# Redesigning a minibinder for a tetratricopeptide repeat protein

The target is a tetratricopeptide repeat-containing protein from Actinomycetes.

Target sequence: MITDETLIRIGQAVQLSHQGERDAARVLFAEIWDEIGGEHGDPLHTCTLAHAMADVQDDVHQELVWDQRALAAADLLTDARLTRAGLTISVAGLYPSLHLNLSECHRKLGDLDRAREQLQQAQATIGALGDDGYAQVIKEGMRQLAERLPAREGGSEVPPDDPSTGSAQRGTGLQ

Starting binder: MELDIERIIMMPKTFQRFFEESDDRDFLKNLLEWLKDGLENGDFEEFVKEMLRSWIEAIEKKLE

Backbone model:
Amino acid sequence: MITDETLIRIGQAVQLSHQGERDAARVLFAEIWDEIGGEHGDPLHTCTLAHAMADVQDDVHQELVWDQRALAAADLLTDARLTRAGLTISVAGLYPSLHLNLSECHRKLGDLDRAREQLQQAQATIGALGDDGYAQVIKEGMRQLAERLPAREGGSEVPPDDPSTGSAQRGTGLQ
Amino acid sequence: MELDIERIIMMPKTFQRFFEESDDRDFLKNLLEWLKDGLENGDFEEFVKEMLRSWIEAIEKKLE
């Protein structure tokens, strides 16, 4: 059971985002960030907030900045700190989602080598998770991201001359 | 555990994309059962429950 007041407040800002109030969520996240001391705050709060703030960015460069901040904060965390907050995950268990988000950012920016490197790190760290629903969601995200990264050998994924590149599904658009 | 579901809701647009773009019916069915179990048996704030209901409805529609 989570009793940390800052984590609860971060969750309330996430609620604003889910309700479509993305600007209000960003404002509240920024307020909490200043209150906790920013990058110099408690690494649990810093990591959690930065990870959530990345999710509400419209600019991929800003999304990357916030995901990098989350990763840096995770490097400062200890298992003892997570246990004190009532969390049952280890610090090692934080890395798969962090690497997955970084991979997606690099993919969106066109840096496919860094995207593949980050995906490999997500895969290398997945063993810190159990076999529950969270782990299955992360694994599905990794599978989807792998499908979007062109294979580097065989040269098969020079972007093909594909006339339908908009929606992933066209209903019956396959002719 | 309730905590693991809350980790998904901390990045709702990212994780929502994972099930919206998935073609793995076994994954979707397992996720649906996990979210329903969390909604029924979890001790969550009401806004978390609303997010879970929203995701459950979307996954059910996708599996139709």

Every structure and binding change described here is a computational prediction, with no measurement to confirm it.

## Round 1: F18I

Phe18, in the binder's second helix, rests against target Leu100, Val137 and Gly141. Is predicted binding up, down or flat after F18I?

Result: Up, and this design becomes the current lead. Ile18 trades target Leu100 for Glu140 and keeps a backbone hydrogen bond to Gln144. A compact, branched side chain probably fits this helical surface better than a ring.

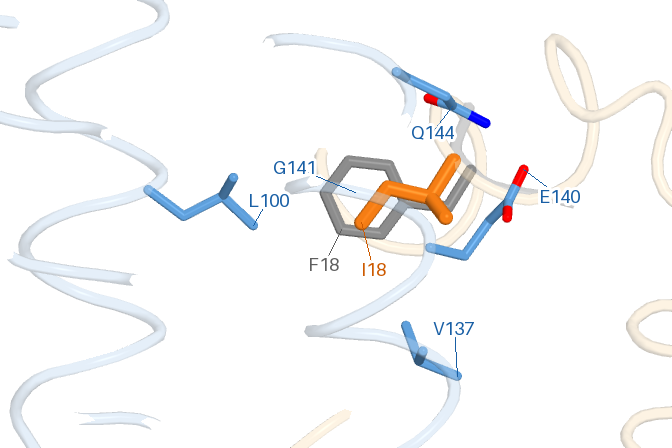
F18I beside target Leu100, Val137, Glu140 and Gly141, with the old side chain gray, the new one orange and target residues blue. Only one of the repeated predictions is pictured each time, with dashes for its possible hydrogen bonds; the text goes by what most predictions agree on, which may be fewer bonds.

## Round 2: E21H/D23Y/F27Y

Binder Glu21 and Asp23 form salt bridges with target Arg148 and Arg143, while Phe27 covers target Gln136, Val137 and Glu140. How should these replacements affect recognition?

Result: Predicted recognition suffers, so the lead stays. Both salt bridges disappear, and Tyr27 loses target Val137. Either loss could be responsible.

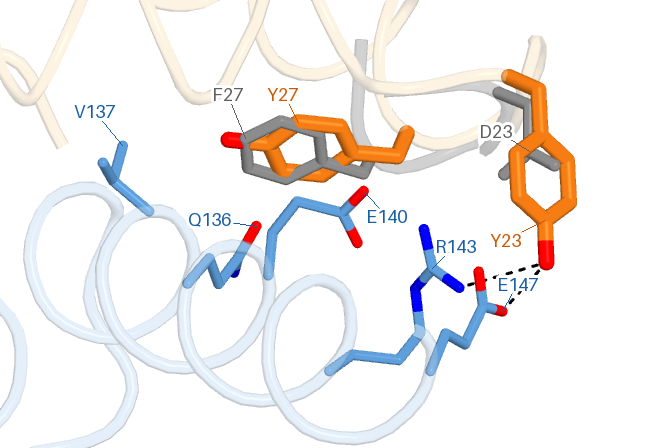
F27Y and D23Y with target Gln136, Val137, Glu140 and Arg143.

## Round 3: K13T/S22G/W34H

Binder Lys13 touches target Asp55, Ser22 hydrogen-bonds to target Glu140, and Trp34 lies over target Gly133 and Tyr134. Is computed binding increased, decreased or unchanged?

Result: Greatly decreased, and the replacements are dropped. Gly22 and His34 give up those contacts, the binder shifts, and its Thr14 loses its hydrogen bonding to target Asp55. No single replacement can be blamed.

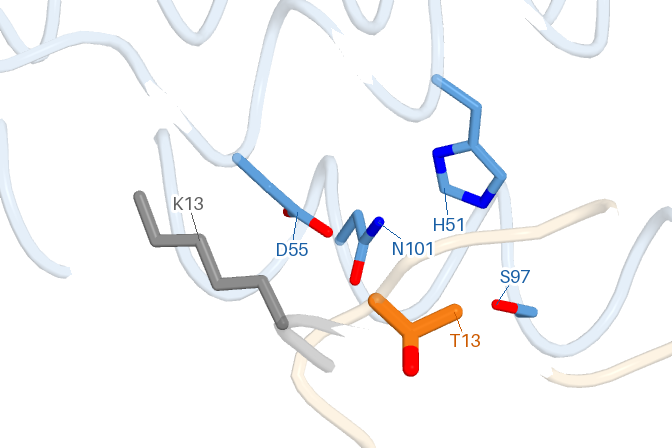
K13T near target His51 and Asp55, with the old binder overlaid on the new pose.

## Round 4: M11H/D24H/F27K

Binder Met11 meets target His51, Asp24 sits near the similarly charged target Glu140, and Phe27 covers target Val137. Would this trio be a gain or a loss?

Result: A large predicted loss, so the lead stands. The binder cannot be placed reliably, leaving its new contacts unknown. Making two hydrophobic positions polar may outweigh any relief from charge repulsion.

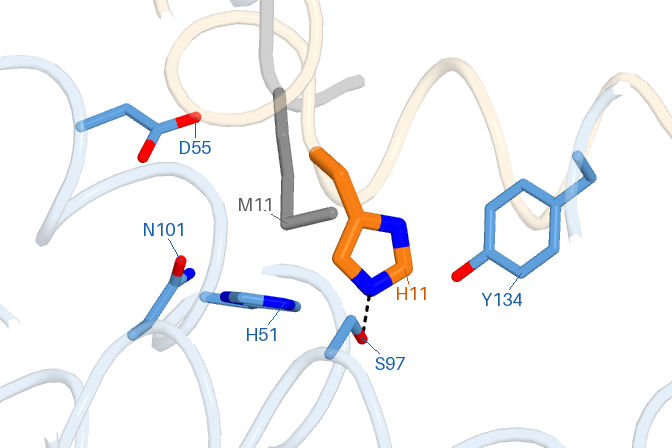
M11H with target His51, Asp55, Ser97 and Tyr134.

## Round 5: E6M/R7E/K13H

In the binder's first helix, Glu6 only grazes target Ile2, while Arg7 contacts target Ile89, Gly93 and Tyr134. Binder Lys13 sits near the positive target Arg22. What is the net effect of replacing all three?

Result: A net gain in predicted binding, giving a new lead that also carries F18I. The binder shifts, and Met6 nestles among target Leu44, Thr48, Leu87, Ile89 and Leu94. His13 hydrogen-bonds to target Ser17, while Glu7 keeps target Tyr134 but nears the negative Asp132. Filling a largely hydrophobic patch with methionine is a plausible explanation, though it is not tested alone.

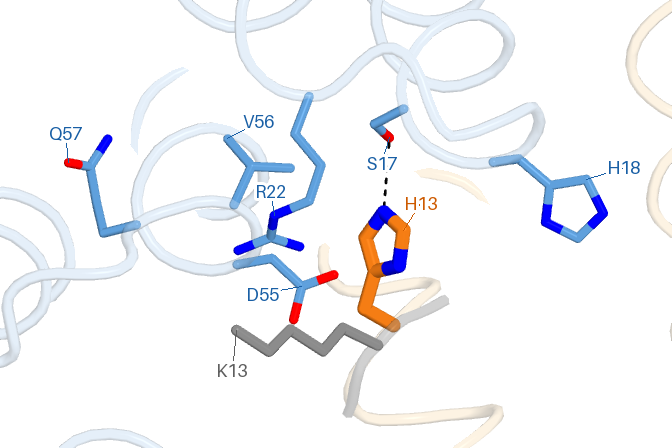
K13H with target Ser17, Arg22 and Asp55.

## Round 6: F47H

Phe47, in the binder's fourth helix, lies along target Gly11, Gln12 and Gln15. Is F47H expected to raise or lower binding?

Result: Neither, most likely, and the lead keeps Phe47. Histidine retains those neighbors and hydrogen-bonds to the target's Gln12 backbone. This fairly polar surface seems to accept either ring.

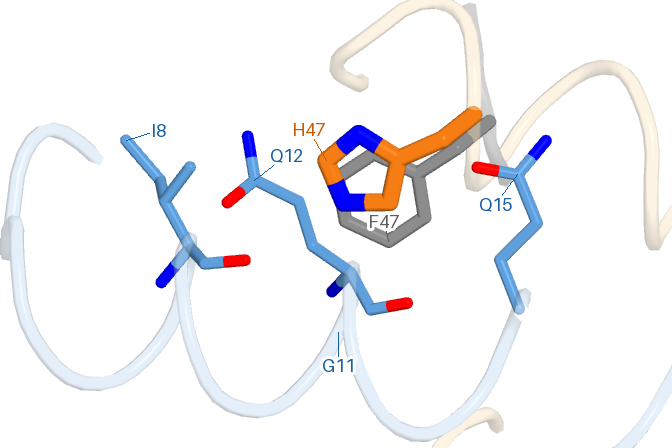
F47H with target Gly11, Gln12 and Gln15.

## Round 7: D43Q

Asp43, in a binder loop, touches target Met1 and hydrogen-bonds to its backbone. Does D43Q send predicted binding up or down, or leave it flat?

Result: Flat, so Asp43 stays. Gln43 keeps the contact without the hydrogen bonding, which may be worth little at a chain end.

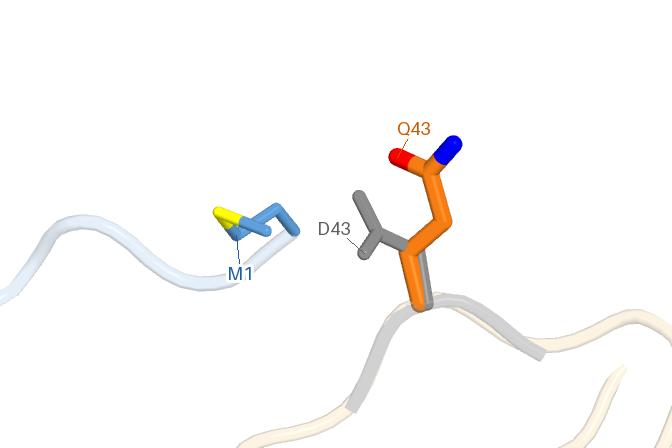
D43Q beside target Met1.

## Round 8: I18K

Binder Ile18 sits against target Val137, Glu140 and Gly141. What does lysine here do to recognition?

Result: Predicted recognition suffers badly, and Ile18 remains. Lys18 still reaches target Val137 and Gly141, but loses Glu140 instead of forming a salt bridge with it. Partly burying an unpaired charge is probably costly.

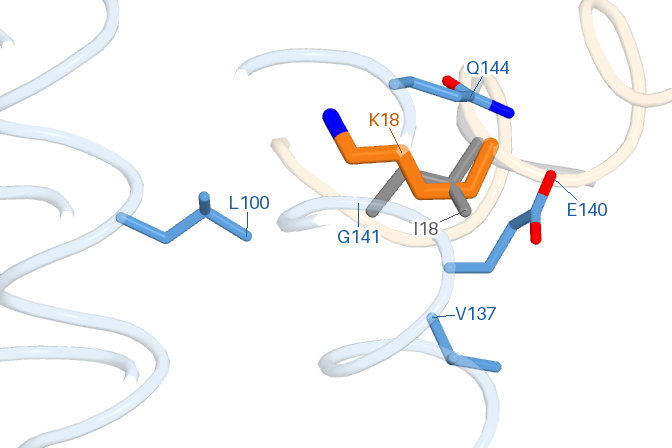
I18K with target Val137, Glu140 and Gly141.

## Round 9: H13K

Binder His13 hydrogen-bonds to target Ser17 and, through its backbone, to Asp55. With lysine restored, is modelled binding increased, decreased or unchanged?

Result: Essentially unchanged, and His13 is kept. Lys13 loses target Ser17 but touches Arg22, Asp55 and Val56. This suggests that the round 5 gain owes more to E6M/R7E than to K13H.

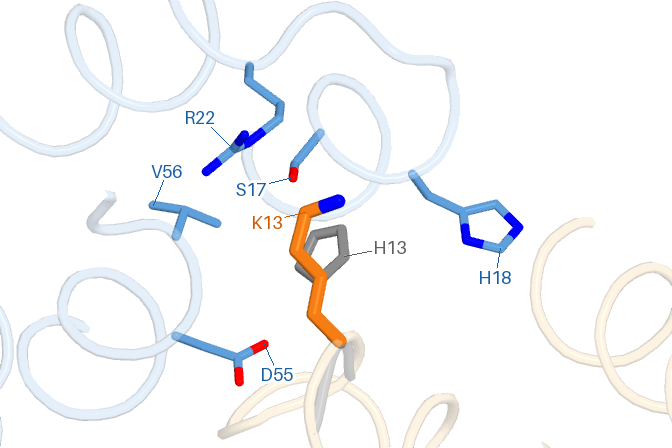
H13K with target Ser17, Arg22, Asp55 and Val56.

## Round 10: Q16K

Gln16, in the binder's second helix, just brushes target His18. Would Q16K be a gain or a loss?

Result: Neither is predicted, so the lead holds. Lys16 finds no lasting partner, suggesting that this position contributes little to the interface.

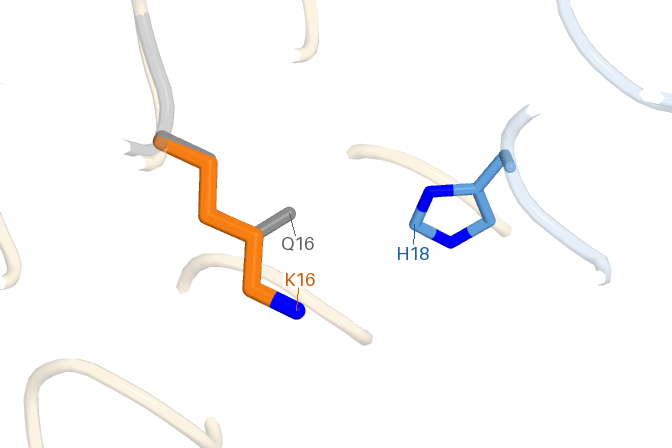
Q16K near target His18.

## Round 11: F27S/L31N/D43L

Phe27 and Leu31, in the binder's third helix, both press against target Val137, while Asp43 holds target Met1. What is the net effect of these replacements?

Result: A large net loss in computed binding, and none is kept. Ser27 and Asn31 hardly reach the target, while Leu43 still touches its Met1. Since position 43 tolerates glutamine, uncovering the hydrophobic target Val137 is the likelier cause.

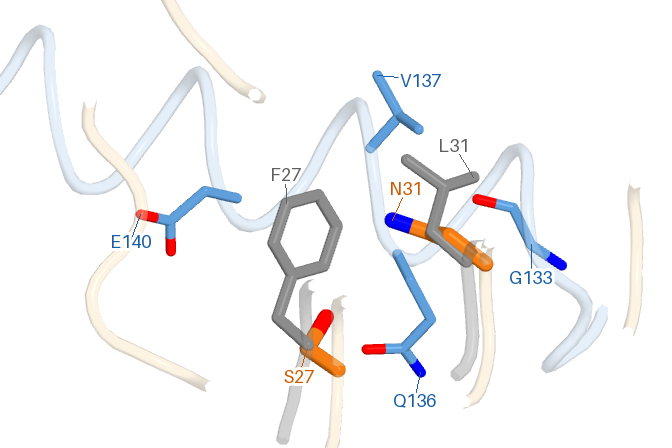
F27S and L31N with target Gly133, Gln136, Val137 and Glu140.

## Round 12: I5M/I18A/W34G

Binder Ile5 touches target Ile2, Ile18 covers target Val137, Glu140 and Gly141, and Trp34 spans target Asp132 to Tyr134. Is this combination expected to raise or lower binding?

Result: Lower it sharply, by prediction, so the lead is retained. Met5 keeps its contact, but Ala18 loses target Val137 and Gly141, and Gly34 has no side chain to offer. The two truncations probably remove too much hydrophobic surface.

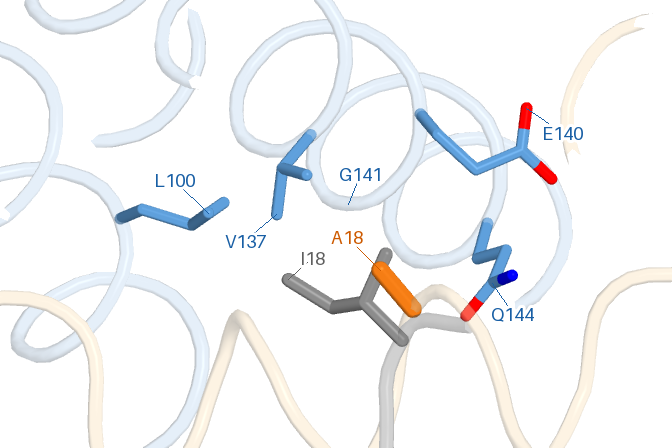
I18A with target Val137, Glu140 and Gly141.

## Round 13: H13K/I18W/F47H

Binder His13 meets target Ser17 and Asp55, Ile18 sits by target Val137 and Glu140, and Phe47 lies against target Gln12. Up, down or flat when all three change?

Result: Far down in the prediction, and the variant is set aside. Trp18 reaches target Leu100 but loses Glu140, and binder Met11 parts from target His51 and Ser97. H13K and F47H are each neutral alone, which casts suspicion on tryptophan's bulk, although the replacements may interact.

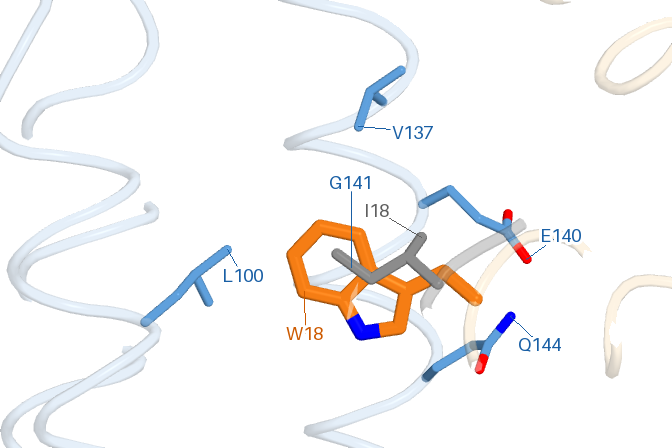
I18W with target Leu100, Val137, Glu140 and Gln144.

## Round 14: H13R/F44M/M51Y

Binder His13 bonds to target Ser17, Phe44 skims target Met1, and Met51 rests on target Val14 and His18. How does recognition respond to replacing them?

Result: Predicted recognition looks essentially the same, so the lead stays. Arg13 forms salt bridges with target Asp55, Glu63 and Asp67, Tyr51 keeps methionine's neighbors, and Met44 has no stable contact. Binder Asp4, however, lets go of target Leu87 and Thr88, which may cancel the benefit.

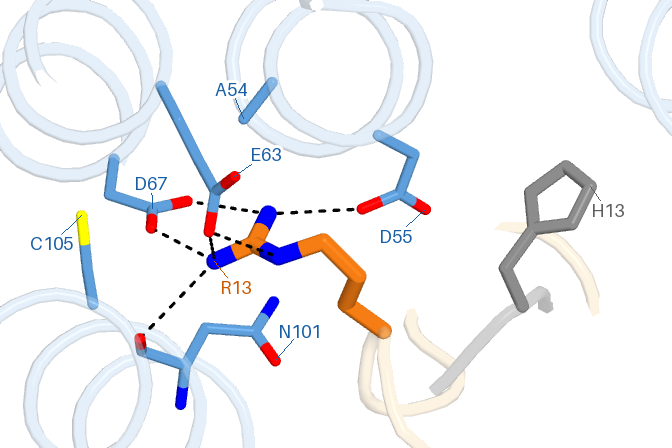
H13R with target Asp55, Glu63 and Asp67, with the old binder overlaid on the new pose.

## Round 15: M10Q/F15S/F47H

Binder Met10 sits against target His51 and Leu94, with backbone hydrogen bonds to His51 and Ala52. Phe15 touches target Val137, and Phe47 lines target Gly11, Gln12 and Gln15. Is computed binding increased, decreased or unchanged?

Result: Strongly decreased, and nothing carries forward. Gln10 makes only glancing contact and Ser15 disengages, while His47 stays in place. With F47H neutral alone, the polar replacements at 10 and 15 are the likely cause.

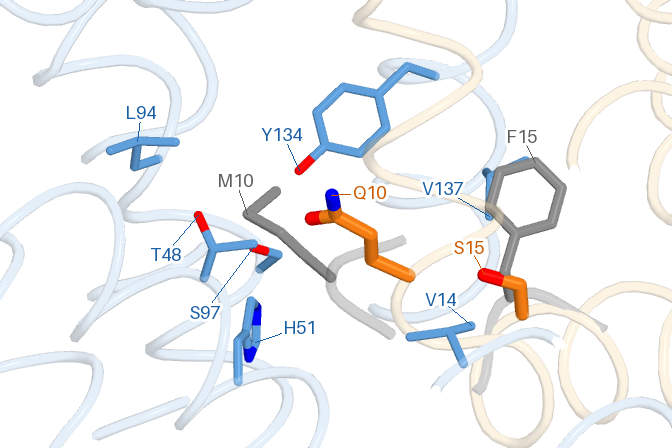
M10Q and F15S with target His51, Leu94 and Val137.

## Round 16: H13M/L31F/E50S

Binder His13 and Glu50 hydrogen-bond to target Ser17 and Gln15 respectively, and Leu31 touches target Val137. Should these replacements raise or lower predicted binding?

Result: Lower it, so the lead is unchanged. Met13 and Ser50 lose the hydrogen bonds, while Phe31 keeps target Val137 and adds Gly133. Lost polar contacts or crowding by the ring could explain the drop.

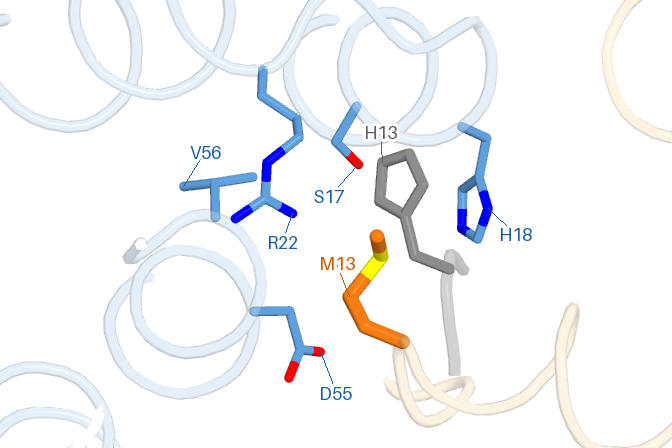
H13M with target Ser17, Arg22 and Asp55.

## Round 17: I18W

Binder Ile18 contacts target Val137, Glu140 and Gly141. What is the net effect of tryptophan on its own?

Result: A net loss in predicted binding, so Ile18 stays. Trp18 gains target Leu100 but loses Val137 and Glu140, and binder Met10 loses its backbone bonds to target His51 and Ala52. The ring seems too large to fit without disturbing the rest. The drop is milder than in round 13, suggesting that individually neutral replacements can add harm in combination.

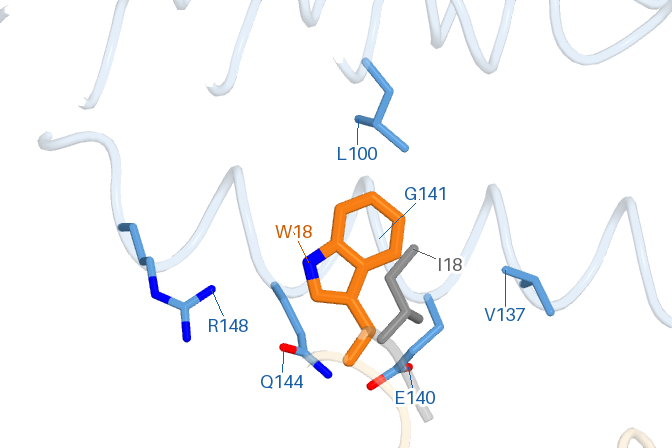
I18W with target Leu100, Val137, Glu140 and Gly141.

## The design with E6M/R7E/K13H/F18I

The best design overall is the lead from round 5. It is predicted to bind far better than the start, with a confidently modelled interface.

Final binder: MELDIMEIIMMPHTFQRIFEESDDRDFLKNLLEWLKDGLENGDFEEFVKEMLRSWIEAIEKKLE

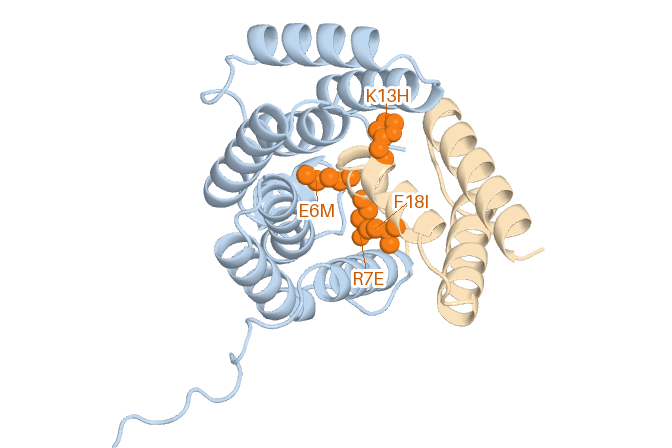
The final complex, with the target pale blue, the binder pale orange and side chains that differ from the start as orange spheres.

## What this target wants from a binder

The predictions favor hydrophobic coverage of two target regions. Binder Met6, Met10 and Met11 occupy the area around target Thr48, His51 and Leu94. Binder Phe15, Ile18, Phe27 and Leu31 surround target Val137, with Trp34 alongside on target Gly133 and Tyr134. Position 18 has the clearest evidence: isoleucine outperforms phenylalanine, tryptophan and especially lysine. Support for the others comes from combined replacements.

Around these regions, the predictions favor keeping polar pairings such as binder Thr14 with target Asp55, Ser22 with target Glu140, and Glu21 with target Arg148. Binder position 13 accepts histidine or lysine, and positions 16, 43 and 47 tolerate the single replacements tried. The changes to avoid, on these predictions, are extra bulk or positive charge at position 18, and small or polar side chains in place of the hydrophobic ones at the heart of the interface.